# Designing a nanobody against YaaA

The site on YaaA, an S4 domain-containing protein from Bacillota, poses a problem of mixed chemistry. Its strands expose hydrophobic side chains beside a glutamate and lysines, so a binder must cover greasy surface without burying charges unpaired. All structures and binding effects here come from computation rather than measurement.

Target sequence: MIVKIHTQYITLGQFLKLAGLISTGGQARKFIEDNKILVNGAAAQQRGKKIHPGDLVIVNKNEYTVTR

Starting nanobody: QVQLQESGGGLVQSGGSLRLSCAASRNVSDFLTMGWYRQAPGNQRELVASINSQGFTDYVDSVKGRFTISRDIAENTVYLQMNSLNPEDTAVYYCKGSDFDGDQYAQYWGKGTQVTVSS

Predicted structure:
């Protein structure tokens, strides 16, 4: 799935909302605790982690490509 | 070991069409995602199109309506139909497959096939 952003980066919390996996930013910490999230193959555990165009985000078994 | 091999690249005039093929050494529906990427000289490799294990497809905006990703599960092959080509589509096109090997996320890449679109 493709997630298009218009900025230099977004945070993991912003990504989760943009991708429709959470409804509000306040849900991000619990979602990250309850789910397996990888950014470029590495575990991502902080809602403030920066995600750039070209990054690959895996949420459980769904693959997202971030583009500009 | 997973192997991916692209074919179908070549030289084509602007407005023309090409179909790329990616033969896989295992069942193409068993990948988490398969996709096509491209890299023009001096640029980073960028996503073009993807297809997931359920058969859902996605495209970058610059190719929507012109390119179609598809698969033939019986032939273990993924295709990229490229129509209305323009010189900006000139690049090396790479097939990618991704999956988990146990708990480890893995990506598999082909060697690439050159597509050159002349004006």
């Amino acid at each position: 799935m493709i997630v298009k952003i218009h900025t230099q980066y977004i945070t993991l919390g912003q990504f989760l909302k943009l991708a429709g996996l959470i409804s509000t930013g306040g849900q991000a910490r619990k979602f990250i605790e309850d789910n397996k999230i990888l950014v470029n193959g590495a575990a991502a555990q902080q809602r403030g982690k920066k995600i750039h165009p070209g990054d690959l985000v895996i949420v459980n078994k769904n693959e997202y490509t971030v583009t500009r | 070991q997973v192997q991916l091999q692209e074919s179908g690249g070549g030289l084509v005039q602007s407005g023309g069409s090409l179909r790329l093929s990616c033969a896989a050494s295992r069942n193409v529906s068993d990948f988490l995602t398969m996709g096509w990427y491209r890299q023009a000289p001096g640029n980073q490799r960028e996503l073009v199109a993807s297809i997931n294990s359920q058969g859902f497809t996605d495209y970058v905006d610059s190719v929507k309506g012109r390119f179609t990703i598809s698969r033939d599960i019986a032939e273990n092959t993924v295709y990229l139909q490229m129509n209305s080509l323009n010189p900006e589509d000139t690049a090396v096109y790479y097939c990618k497959g991704s999956d988990f090997d146990g708990d480890q996320y893995a990506q598999y890449w082909g060697k690439g096939t050159q597509v050159t679109v002349s004006s």

Numbering is sequential along each chain, without an antibody scheme. Every edit is on the binder, and each trial is compared with the incumbent, the best design so far.

At the start, binder F100 and Y105 together cover target L38, L56 and I58, while binder K96, S98 and Y105 make polar contacts with target E63. In the framework, binder L47 rests on target I2 and T65, and binder D61 forms a salt bridge with target K4.

## 1. T57→P

T57→P is predicted to weaken binding. This CDR2 threonine has no lasting target contact, yet the variant cannot be placed confidently. Proline may distort the backbone beside binder D58, which hydrogen-bonds to the backbone of target I2.

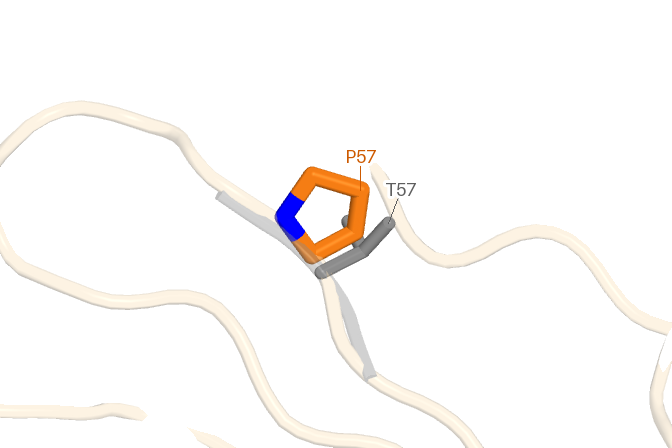
T57→P has no target residue close enough to draw; close-ups show old side chains in gray, new ones in orange and target residues in blue. Here and below, any dashes link polar atoms that lie close in one sampled model; some don't hold up in repeat predictions, and the text doesn't count them.

## 2. L32→Y and Y105→F

Together, L32→Y and Y105→F give a large predicted loss, with no reliable pose. In CDR1, tyrosine replaces a leucine lying against target K61. In CDR3, phenylalanine keeps the ring that covers target L56 and I58 but lacks the hydroxyl that bonds to E63. This trial cannot separate their effects.

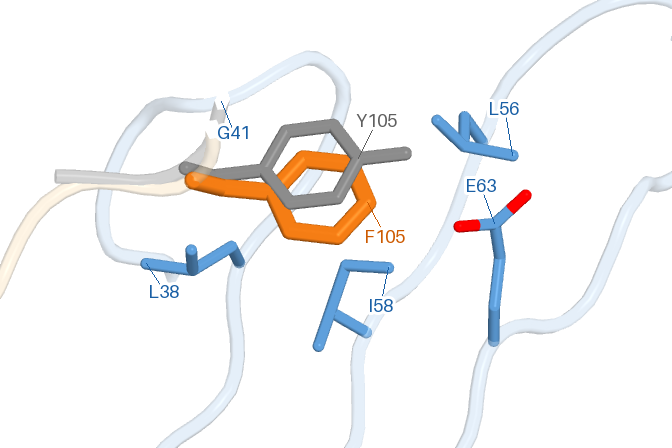
Y105→F, laid onto the incumbent's pose, with target L38, G41, L56, I58 and E63.

## 3. T33→I and S98→R

With T33→I and S98→R, the design is expected to be a much weaker binder. Both original residues meet target E63, the CDR1 threonine by packing and the CDR3 serine by a hydrogen bond. Arginine could complement that charge, but no dependable pose emerges, perhaps because the larger side chains crowd the glutamate.

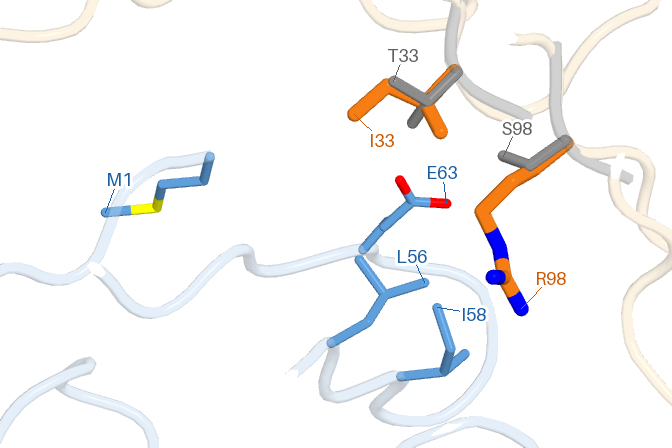
S98→R and T33→I, laid onto the incumbent's pose, with target M1, L56, I58 and E63.

## 4. Y59→L, S98→E, D103→S and Y105→W

These four edits bring a predicted loss and an uncertain pose. Binder Y59 only grazes target I2, and binder D103 bonds to target K36 through its backbone, which serine could also do. Likelier causes are the new glutamate, which could repel target E63, and the bulkier tryptophan over target L56 and I58, though neither is isolated.

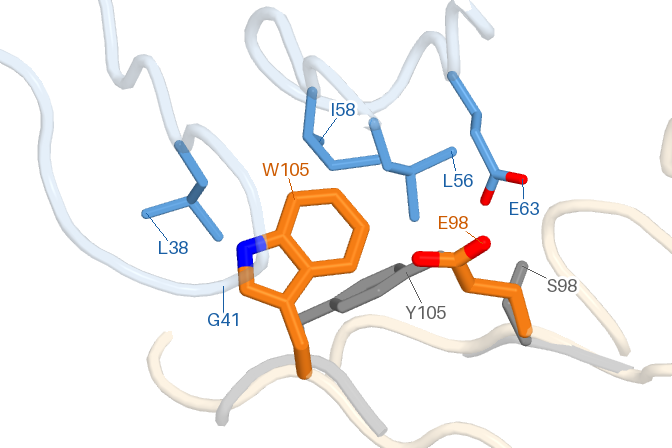
Y105→W and S98→E, laid onto the incumbent's pose, with target L38, G41, L56, I58 and E63.

## 5. L32→P and T33→H

The pairing of L32→P with T33→H is predicted to be very harmful. The original residues touch target K61 and E63 respectively, while the variant has no trustworthy placement. Proline may reshape CDR1, or histidine may fit poorly beside the glutamate.

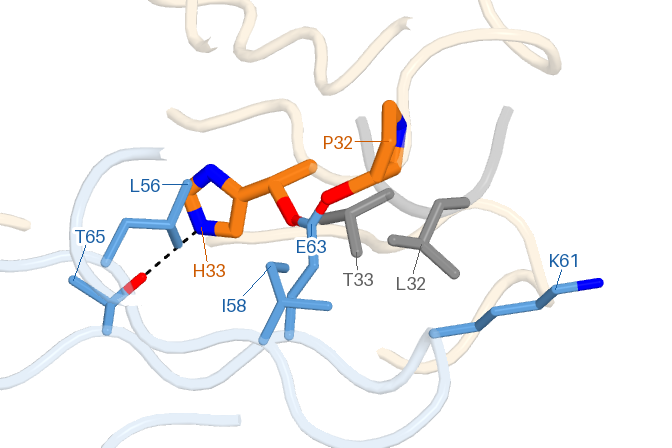
T33→H and L32→P, with target L56, I58, K61, E63 and T65.

## 6. Y105→K

Y105→K alone is predicted to weaken binding sharply, and the pose becomes unreliable. Lysine might pair with target E63, but its narrow, charged side chain probably cannot replace the ring's cover over target L56 and I58.

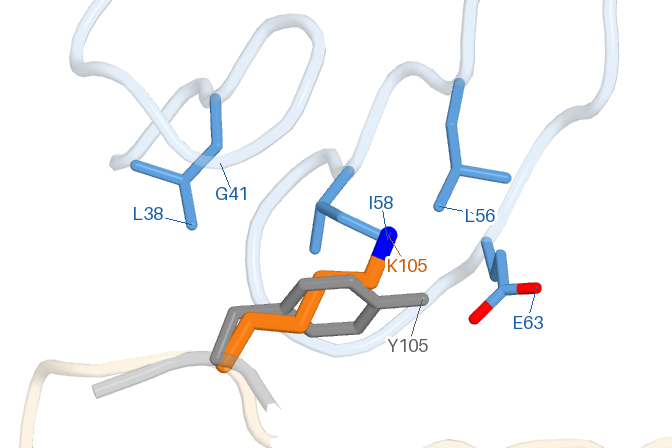
Y105→K, laid onto the incumbent's pose, with target L38, G41, L56, I58 and E63.

## 7. D58→S and Y105→F

Combining D58→S with Y105→F yields a predicted gain, and both edits enter the incumbent. Binder S58 gives up the aspartate's hydrogen bond to the backbone of target I2 and packs against M1 and I2. Binder F105 stays on target L56 and I58 without bonding to E63.

Shedding polarity beside hydrophobic residues may lower the cost of displacing water, although neither edit can claim the gain alone. In hindsight, L32→Y becomes the likelier culprit in trial 2.

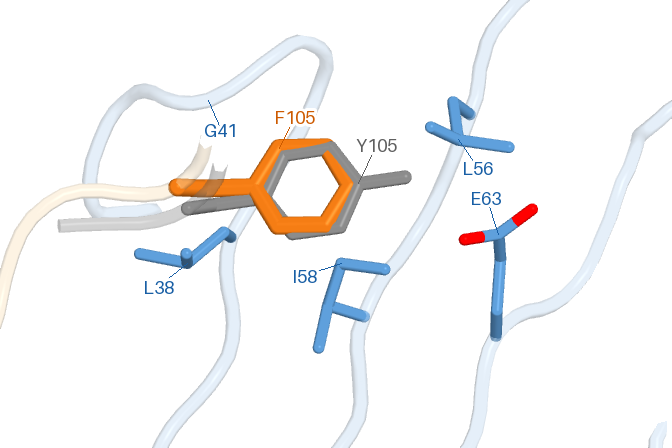
Y105→F, with target L38, G41, L56, I58 and E63.

## 8. F105→S

A large predicted loss follows from F105→S, along with an unsettled pose. Serine is probably too small and polar to cover target L56 and I58 as phenylalanine does, suggesting that the ring matters more than a hydroxyl.

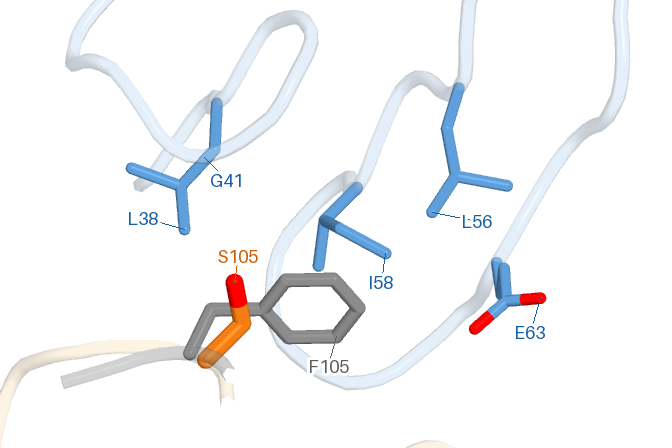
F105→S, laid onto the incumbent's pose, with target L38, G41, L56, I58 and E63.

## 9. T33→A

T33→A is expected to make a much weaker binder. Alanine still rests against target E63, as threonine does, so the contacts do not explain the drop. The incumbent keeps threonine.

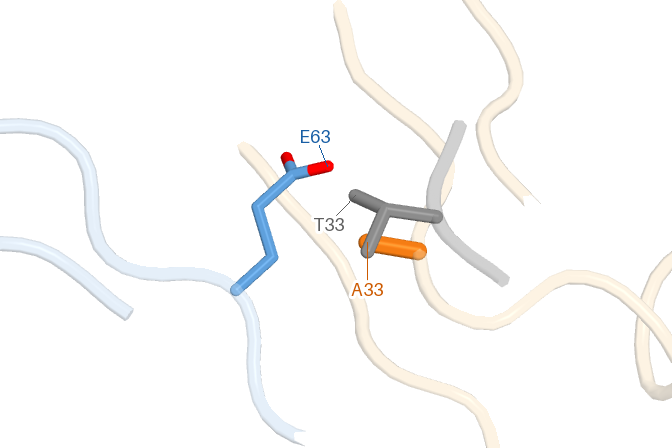
T33→A, with target E63.

## 10. T33→Y, S58→M, Y59→E and F100→W

This set is predicted to be very harmful and leaves no credible pose. It enlarges the side chains facing target E63 (binder 33), M1 and I2 (binder 58), and L38, I58 and K61 (binder 100). Y59→E also adds a charge near target I2. Crowding is plausible, but no single edit can be blamed.

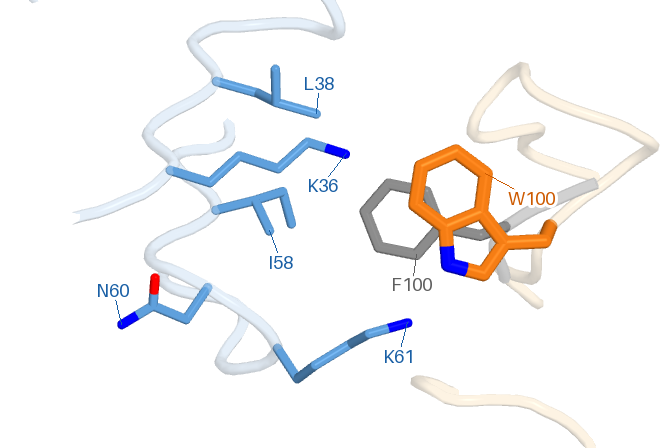
F100→W, laid onto the incumbent's pose, with target K36, L38, I58, N60 and K61.

## 11. S29→A, L32→I, T33→A and F56→I

These edits are predicted to strengthen binding, and all four carry forward. Binder I32 lies against target N62, where leucine met K61, and binder A33 remains on target E63. Binder positions 29 and 56 make no persistent contact before or after.

T33→A, a large predicted loss alone, thus belongs to a predicted gain here. Its effect may depend on the neighbouring isoleucine, or the other edits may outweigh it.

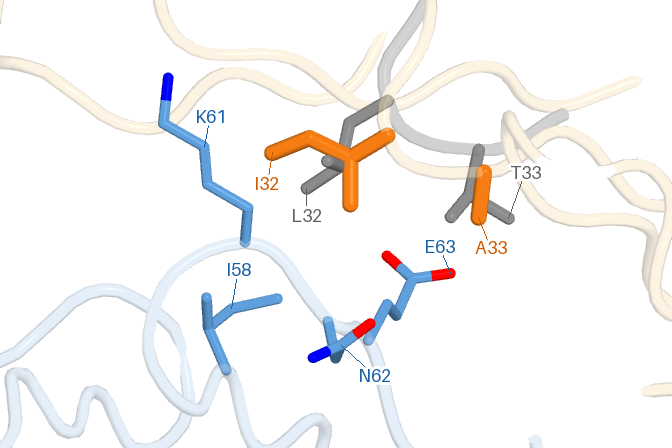
L32→I and T33→A, with target I58, K61, N62 and E63.

## 12. A106→R

A106→R is predicted to be helpful and joins the incumbent. Neither residue holds a contact with the target, so direct interactions do not account for the gain. An effect on CDR3 shape or overall charge is possible.

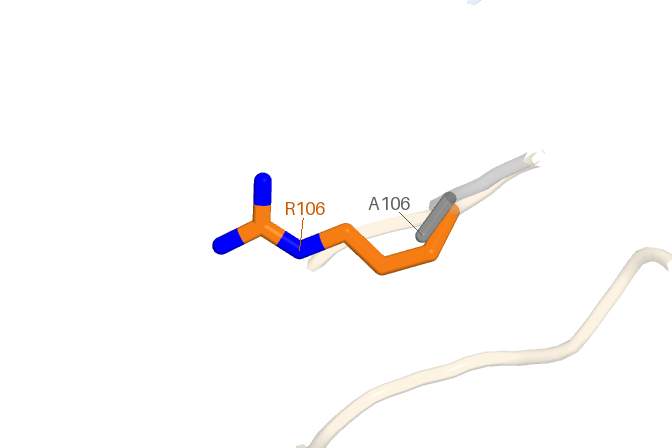
A106→R, with no target residue close enough to draw.

## 13. F105→R

With F105→R, predicted binding weakens greatly and the pose is in doubt. The incumbent's phenylalanine now spans target L38 as well as L56 and I58. Like lysine, arginine probably brings an unwelcome charge to that hydrophobic patch.

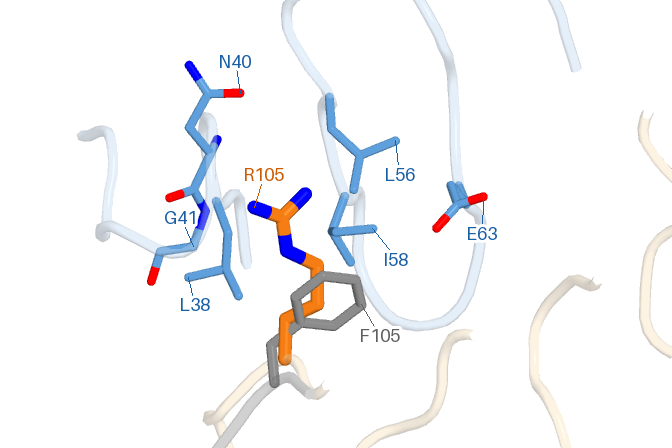
F105→R, laid onto the incumbent's pose, with target L38, N40, G41, L56, I58 and E63.

## 14. I56→L, Y59→Q, S98→Y and Q107→V

The result of these four edits is a large predicted loss, without a convincing pose. Binder I56 has no regular contact and binder Y59 just brushes target I2. The CDR3 edits are more suspect, since they replace the serine bonded to target E63 and the glutamine resting on target L56.

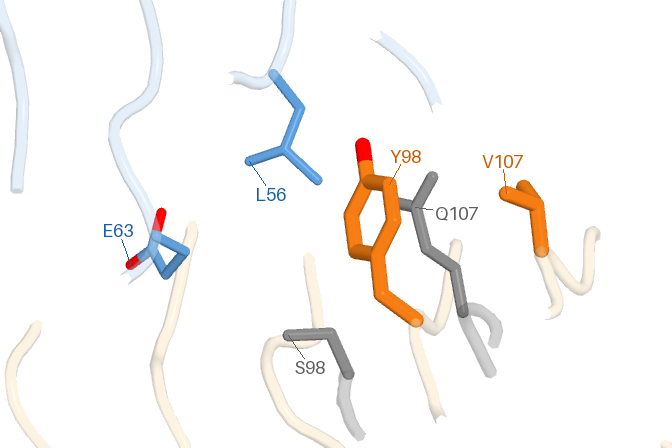
S98→Y and Q107→V, with target L56 and E63.

## 15. I32→Y and S98→Y

The design carrying I32→Y and S98→Y is expected to be a far weaker binder, and its placement is uncertain. In the incumbent, binder I32 lightly touches target K61 and E63, and binder S98 bonds to that glutamate. The rings may overfill this region. Each tyrosine has appeared in an earlier predicted loss, but never alone.

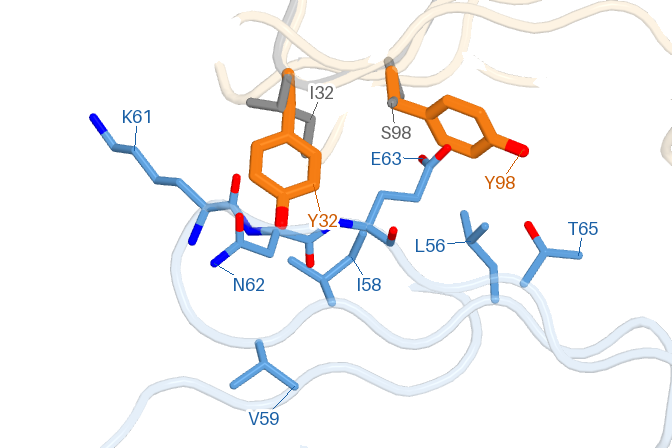
I32→Y and S98→Y, laid onto the incumbent's pose, with target L56, I58, V59, K61, N62, E63 and T65.

## 16. F105→T

F105→T is predicted to be very harmful, again with no secure pose. Despite its methyl group, threonine seems too short and polar to replace a ring across target L38, L56 and I58.

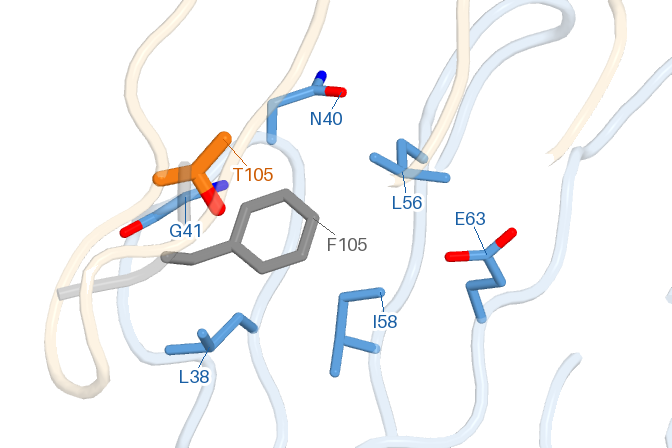
F105→T, with target L38, N40, G41, L56, I58 and E63.

## What the target wants

The best design is the incumbent from trial 12, carrying S29→A, L32→I, T33→A, F56→I, D58→S, Y105→F and A106→R. It has a confidently modelled interface and is expected to be a much stronger binder than the start.

Final nanobody: QVQLQESGGGLVQSGGSLRLSCAASRNVADFIAMGWYRQAPGNQRELVASINSQGITSYVDSVKGRFTISRDIAENTVYLQMNSLNPEDTAVYYCKGSDFDGDQFRQYWGKGTQVTVSS

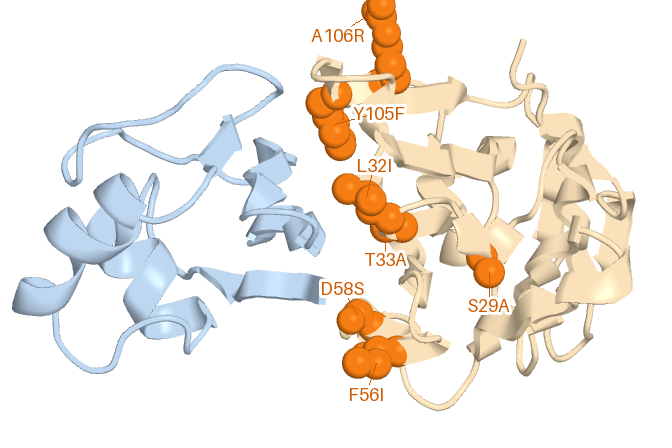
The final complex, with the target in pale blue, the binder in pale orange and side chains that differ from the start as orange spheres.

The predictions favor aromatic cover over target L38, L56 and I58, supplied by binder F100 and F105, with Q107 alongside. Position 105 has the clearest evidence: lysine, arginine, serine and threonine each cause a large predicted loss alone.

At target E63, the favored arrangement is a salt bridge from binder K96 and a hydrogen bond from S98, with compact I32 and A33 nearby, though alanine is supported only in combination. Target M1 and I2 accept a small, neutral binder S58. Binder L47 on target I2 and T65, and binder D61 on target K4, persist but remain untested, as does K96.

The predictions argue against charged or small polar residues at binder 105, proline at 57 and, on evidence from combined edits only, bulky replacements at 32, 33 and 98.